# A minibinder against CDP-alcohol phosphatidyltransferase from Eggerthellales

Target sequence: MGRQSDEALKLADIDELIHYLMQNHSAYMQWSEVTYYLTDANDIYWRAQNTNELNEKGHFVDCSELIASIREFVDLPFMEGNRSIRDVFDEATFYASVKIDGQGTPVPVI

Starting binder: MFRLLLRLLRRHPRLEPDEEDVRRHREELRRRFPPELQGARILEVEAYEIDDDIEYLFVYEKIDDDGNTIIFAILYDSDDGQAQLFEEPA

All structures and binding outcomes here are predicted, not measured.

## The binder's sheet and its flanks

Q: What does p.Arg31Lys/p.Glu55Asn/p.Lys62Arg/p.Phe86His do to the starting binder?

A: Predicted binding is much weaker, so the start remains the running best. There, binder Glu55 pairs with target Lys57, and binder Phe86 rests against target Leu54 and Phe60. Losing that charge and hydrophobic surface may hurt, but the variant has no reliable pose to inspect.

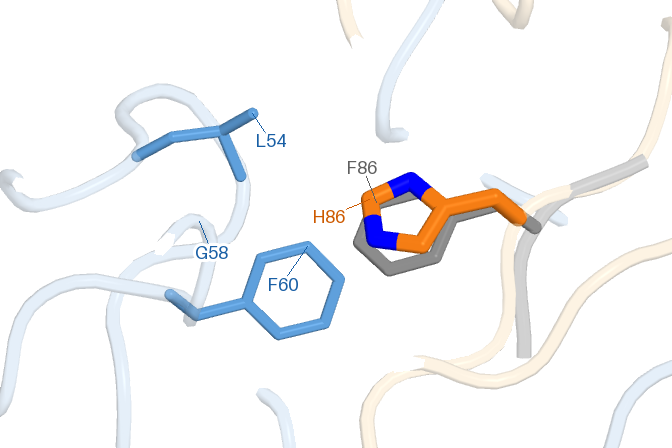
Binder p.Phe86His overlaid on the earlier pose, with the old side chain gray, the new orange, and target Leu54, Gly58 and Phe60 blue. Only one of the repeated predictions is pictured each time, with dashes for its possible hydrogen bonds; the text follows the consensus of the predictions, so the two can differ.

Q: How does p.Leu8Ile/p.Glu36Asp/p.Glu55Asp/p.Glu87Ile fare?

A: Predicted binding is about the same, and the variant is not kept. The shorter binder Asp55 retains a hydrogen bond to target His59 but loses the salt bridge to target Lys57. As the pose shifts, binder Asp51 pairs with that lysine and binder Ile8 packs beside it, perhaps compensating.

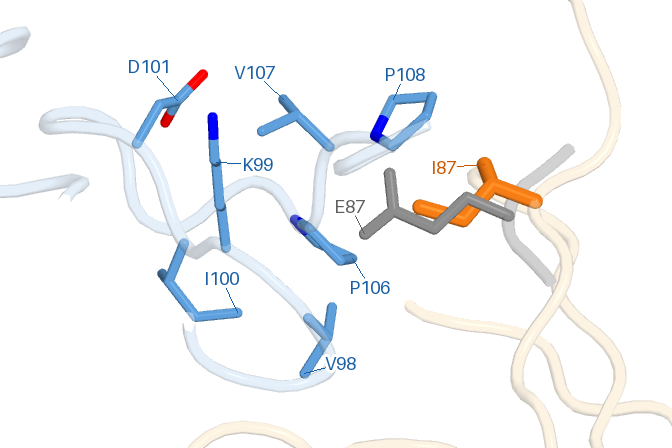
Binder p.Glu87Ile near target Ile100 and Pro106.

Q: What follows from p.Glu36Phe/p.Asp51Gln/p.Asp77Glu/p.Glu87Met?

A: Much weaker binding is predicted, with no dependable pose. Binder Asp77 normally forms a salt bridge with target Lys57; glutamate keeps the charge but may reach too far.

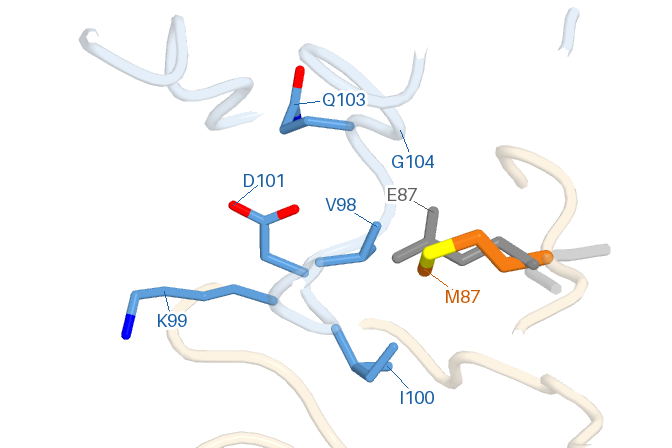
Binder p.Glu87Met overlaid on the earlier pose, near target Ile100.

Q: And p.Pro35Ser/p.Glu36Asp/p.Glu55Lys/p.Gln82Asn?

A: Predicted binding is far weaker. Binder Lys55 puts a positive charge where an acid faced target Lys57. Repulsion is plausible, though the variant's placement is uncertain.

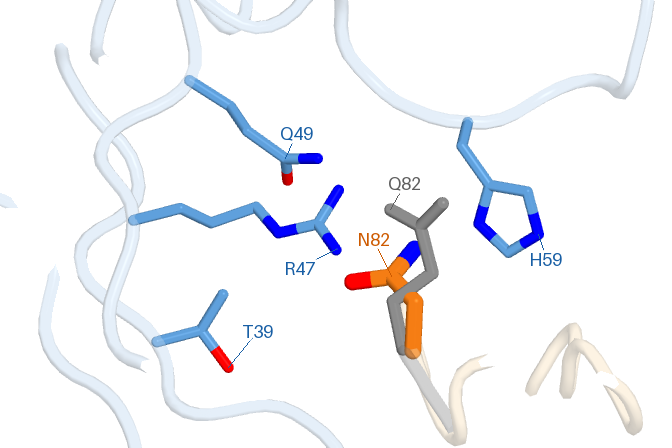
Binder p.Gln82Asn overlaid on the earlier pose, near target Arg47, Gln49 and His59.

Q: What happens with p.Leu8Phe/p.Ile50Phe/p.Asp80Glu/p.Gln84Lys?

A: The prediction is much weaker binding, without a trustworthy pose. In the running best, binder Gln84 fits among target Tyr37, His59 and Phe60, hydrogen-bonding to the histidine. A long, charged lysine may suit that space poorly.

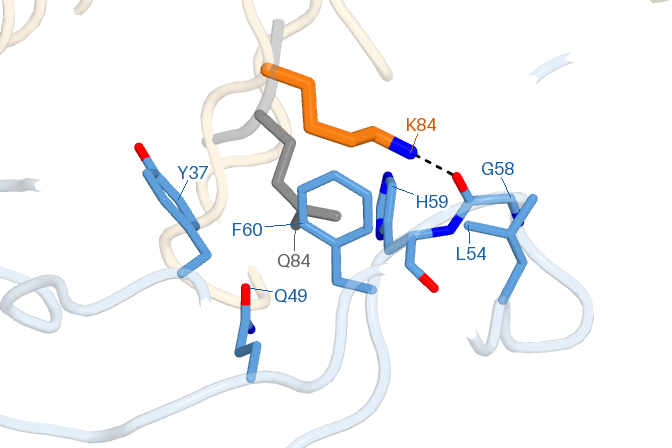
Binder p.Gln84Lys near target Tyr37, His59 and Phe60.

Q: How does p.Glu36Tyr/p.Leu75Gln/p.Asp80Asn/p.Ala83Asn compare?

A: Its predicted binding is much weaker. Neutral binder Asn80 loses the salt bridge to target Arg47, and binder Arg31 releases target His25 and Asp43. A new hydrogen bond from binder Gln75 to the backbone of target Lys57 apparently cannot compensate.

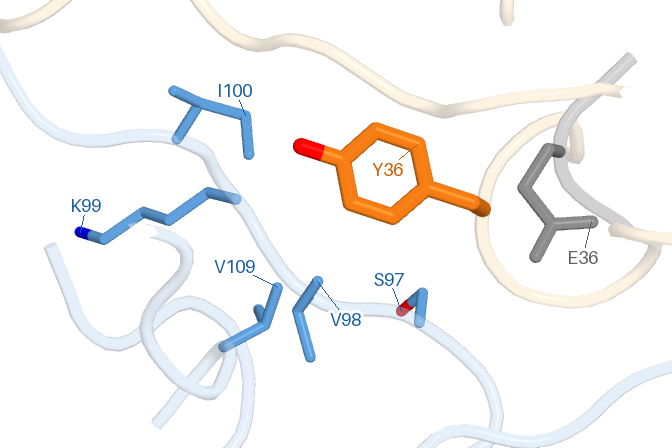
Binder p.Glu36Tyr near target Ser97, Val98 and Val109.

Q: What about p.Leu8Lys/p.Asp51Gly/p.Leu75Tyr/p.Phe86Tyr?

A: Binding is predicted to be far weaker, and the new contacts are unresolved. Binder Leu75 originally lies against target Gly58 and His59, where tyrosine may be too bulky. Binder Tyr86 also brings a hydroxyl to a hydrophobic patch.

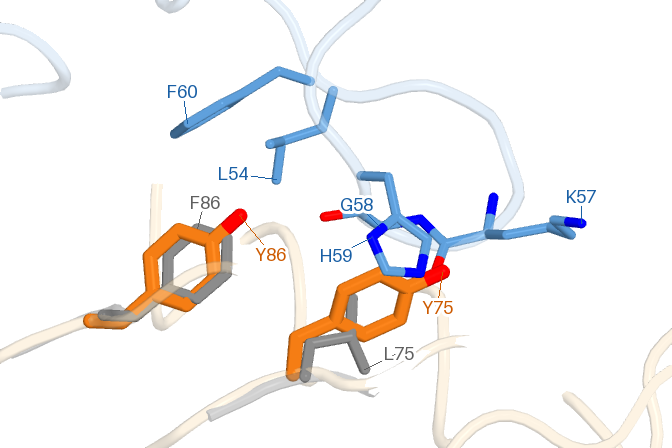
Binder p.Leu75Tyr/p.Phe86Tyr overlaid on the earlier pose, near target Leu54, Gly58, His59 and Phe60.

Q: What does p.Leu9Tyr/p.Leu75Tyr/p.Gly81Glu/p.Glu87Phe yield?

A: Much weaker predicted binding results, again with no firm pose. Besides repeating binder Tyr75, it adds a charged side chain where binder Gly81 grazes target Ala41 and Asn42. Either could cause crowding.

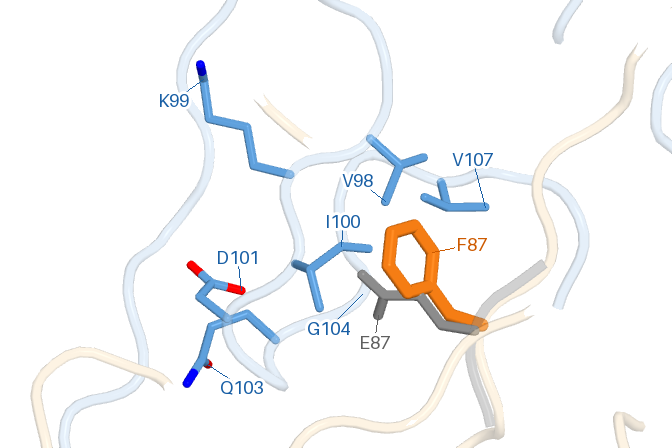
Binder p.Glu87Phe overlaid on the earlier pose, near target Ile100.

## The binder's helices, loop and fourth strand

Q: What is the effect of p.Glu28Tyr/p.Glu55Asp/p.Gln82Asn?

A: Predicted binding is weaker. Binder Tyr28 removes a negative charge near target Asp43 and hydrogen-bonds to target Asp40 and Asn42. However, binder Asp55 scarcely reaches target Lys57 and His59, and the shifted first helix loses packing against target Leu54 and Gly58. These losses may outweigh the gains.

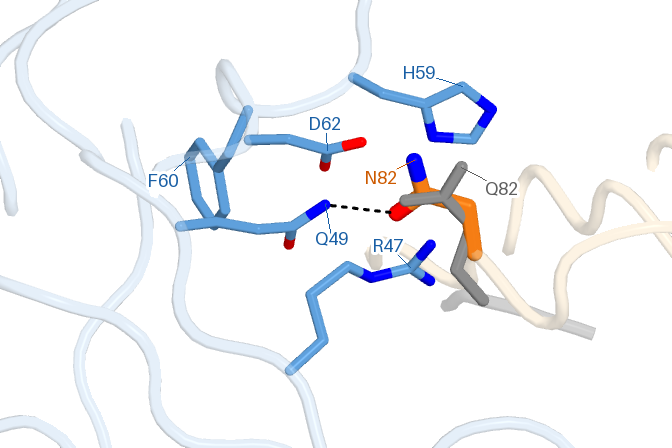
Binder p.Gln82Asn near target Arg47, Gln49 and His59.

Q: How does p.Leu8Phe/p.Leu9Phe/p.Phe33Met/p.Pro35Gln do?

A: Weaker binding is predicted. Binder Phe8 meets target Glu56, but the pose moves, and binder Met1, Leu4 and Leu5 lose their packing around target Leu54 and Gly58. The larger rings may unseat the helix.

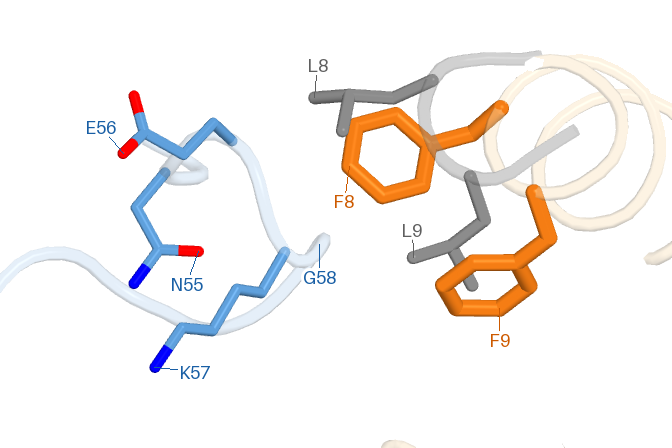
Binder p.Leu8Phe/p.Leu9Phe near target Glu56 and Lys57.

Q: And p.Leu4Ile/p.Phe33Tyr/p.Asp77Gln?

A: Predicted binding is much weaker. Binder Gln77 lacks the charge that paired with target Lys57, and binder Ile4 reshapes a side chain that touched target Leu54. Without a credible pose, both explanations are tentative.

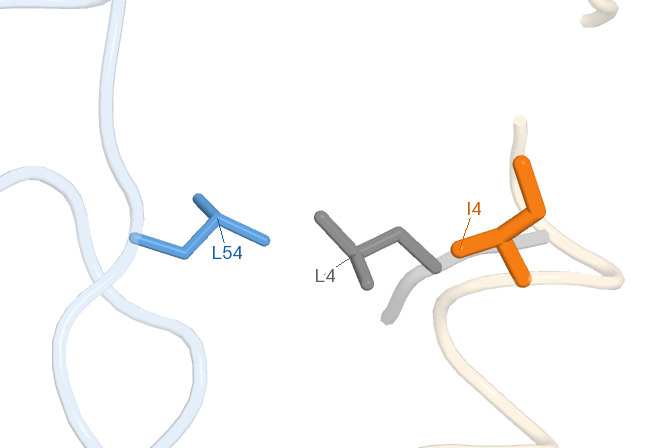
Binder p.Leu4Ile overlaid on the earlier pose, near target Leu54.

Q: What follows from p.Leu4Lys/p.Pro34Arg/p.Gln82Asn/p.Gln84Asn?

A: Predicted binding is much stronger, and this variant becomes the running best. Binder Asn84 keeps the hydrogen bond to target His59 and adds others to target Gln49 and the Phe60 backbone. Binder Asn82 now bonds to target Gln49 and His59, where glutamine bonded to Arg47 and Gln49. Binder Lys4 still touches target Leu54, while binder Arg34 makes no lasting contact.

The shorter amides may fit this polar surface more closely. No substitution is tested alone, however, and binder Asn82 also appears in earlier variants with weaker predicted binding.

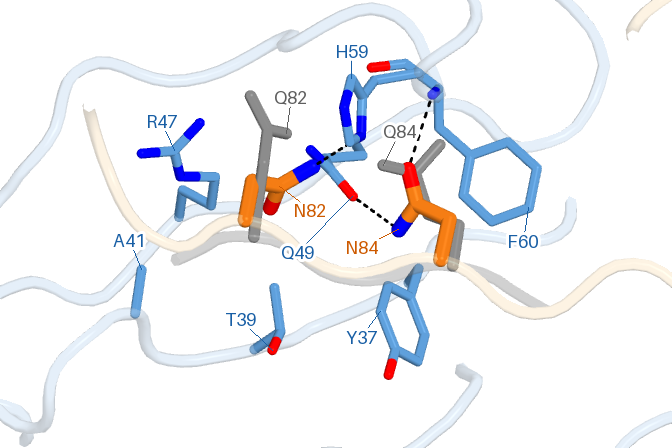
Binder p.Gln82Asn/p.Gln84Asn near target Arg47, Gln49, His59 and Phe60.

Q: What does p.Glu28Tyr/p.Arg32Lys/p.Pro35Arg do to this running best?

A: Stronger binding is predicted, and all three substitutions are carried forward. Binder Arg35 trades proline's packing against target Arg3 for hydrogen bonds to target Tyr20 and the Ala96 backbone. Binder Tyr28 packs against target Asn42 and bonds to its backbone, whereas the glutamate had no stable partner. Binder Lys32 preserves the salt bridge to target Asp40 and adds a hydrogen bond to target Thr39. Together they probably extend the polar interface.

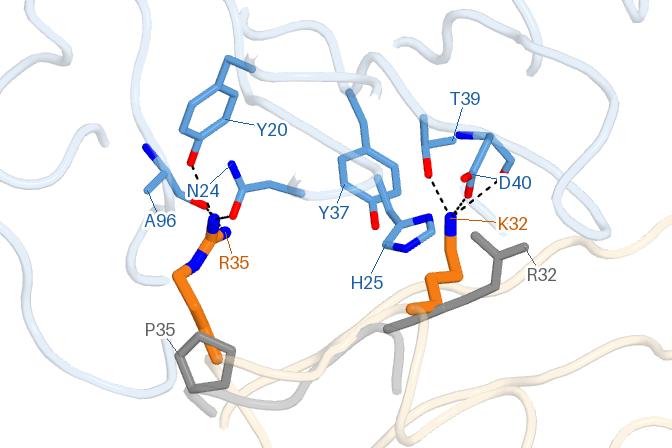
Binder p.Arg32Lys/p.Pro35Arg near target Tyr20, Thr39, Asp40 and Ala96.

## Around target Lys57, His59 and Phe60

Q: How does p.Arg35Ile/p.Asp53Asn/p.Glu55Trp/p.Glu87Asp compare with the new running best?

A: Predicted binding is far weaker. Binder Ile35 cannot make arginine's hydrogen bonds, and binder Asn53 loses the salt bridge to target Lys57. Binder Asp87 gains contacts but sits near target Asp101, where like charges may repel.

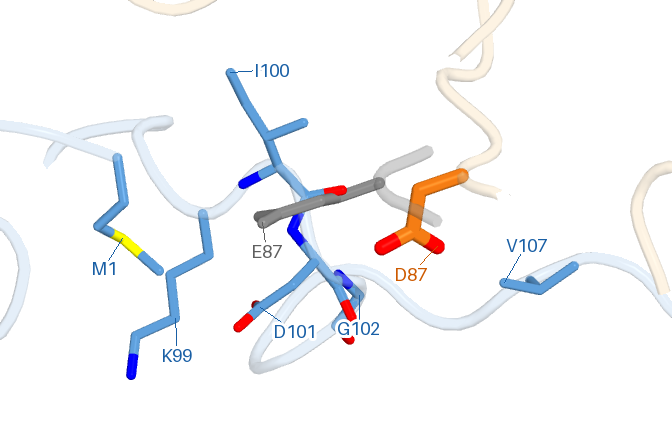
Binder p.Glu87Asp near target Ile100, Asp101 and Gly102.

Q: What happens with p.Leu5Phe/p.Asn84Lys/p.Glu87Arg?

A: The prediction is weaker binding. Binder Lys84 reaches the backbone of target Gly58 but gives up hydrogen bonds to target Gln49, His59 and Phe60. Unlike an amide, the lysine side chain can only donate such bonds, which may matter here. The pose shifts, and binder Asp80 loses its salt bridge to target Arg47.

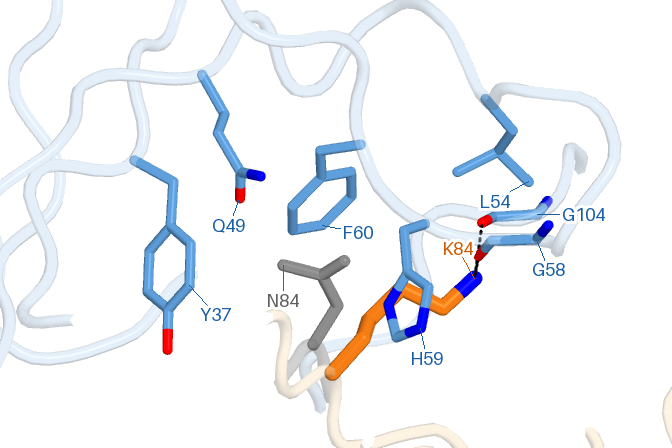
Binder p.Asn84Lys near target Gln49, Gly58, His59 and Phe60.

Q: What about p.Leu8Phe/p.Arg31Tyr/p.Phe86Ile?

A: Much weaker binding is predicted. Binder Ile86 loses the packing against target Leu54 and Phe60, suggesting that hydrophobicity needs the ring's shape as well. Binder Tyr31 touches target His25 but forfeits the salt bridge to target Asp43.

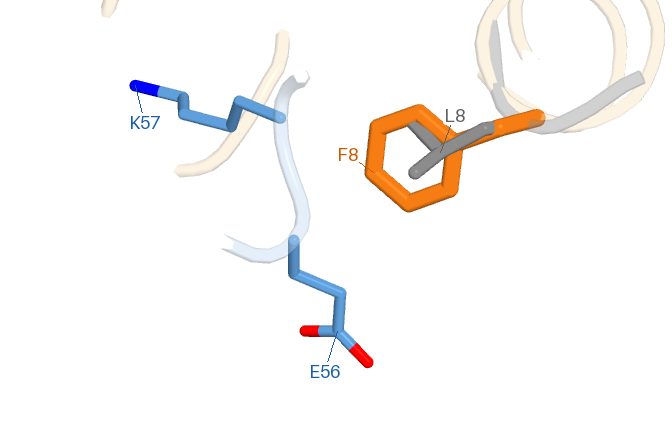
Binder p.Leu8Phe near target Glu56 and Lys57, with the old binder overlaid on the new pose.

Q: What does p.Arg35Ala/p.Asp53Ser/p.Asn82Asp/p.Phe86Val yield?

A: Predicted binding is weaker. In a shifted pose, the smaller binder Ala35, Ser53 and Val86 lose hydrogen bonds, a salt bridge and hydrophobic packing, respectively. Binder Asp82 gains a salt bridge to target Arg47, though nearby target Asp62 may offset the attraction.

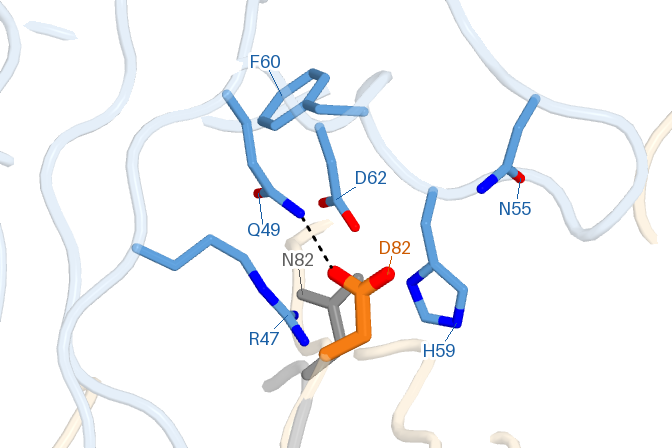
Binder p.Asn82Asp near target Arg47, Gln49 and Asp62.

## The whole interface

The overall best carries p.Leu4Lys/p.Glu28Tyr/p.Arg32Lys/p.Pro34Arg/p.Pro35Arg/p.Gln82Asn/p.Gln84Asn. Its interface is confidently modelled, and its predicted binding is much stronger than the start's.

Final binder: MFRKLLRLLRRHPRLEPDEEDVRRHREYLRRKFRRELQGARILEVEAYEIDDDIEYLFVYEKIDDDGNTIIFAILYDSDDGNANLFEEPA

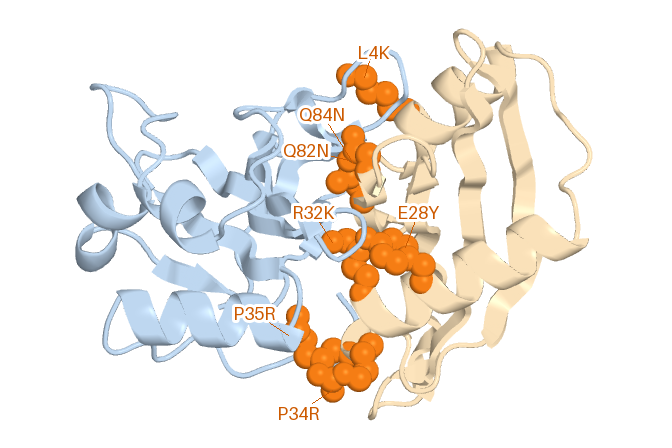
The final complex, with the target pale blue, the binder pale orange and side chains that differ from the start as orange spheres.

Because substitutions come in groups, each position's preference is an inference. The predictions favor short, neutral amides together at binder positions 82 and 84, facing target Gln49 and His59. Around them, they favor binder Phe86 against target Leu54 and Phe60, and leucines at binder positions 5, 8 and 75 near target Gly58.

They also favor complementary charges: acids at binder positions 53, 55 and 77 around target Lys57, binder Asp80 opposite target Arg47, and binder Arg31 and Lys32 opposite target Asp43 and Asp40. Binder Tyr28 and Arg35 supply long hydrogen-bonding side chains that reach target Asn42 and Tyr20.

The patterns to avoid in the binder are removing or reversing those charges, placing lysine at 84, putting aromatic rings at 8 or 75, and replacing Phe86 with a smaller or more polar side chain.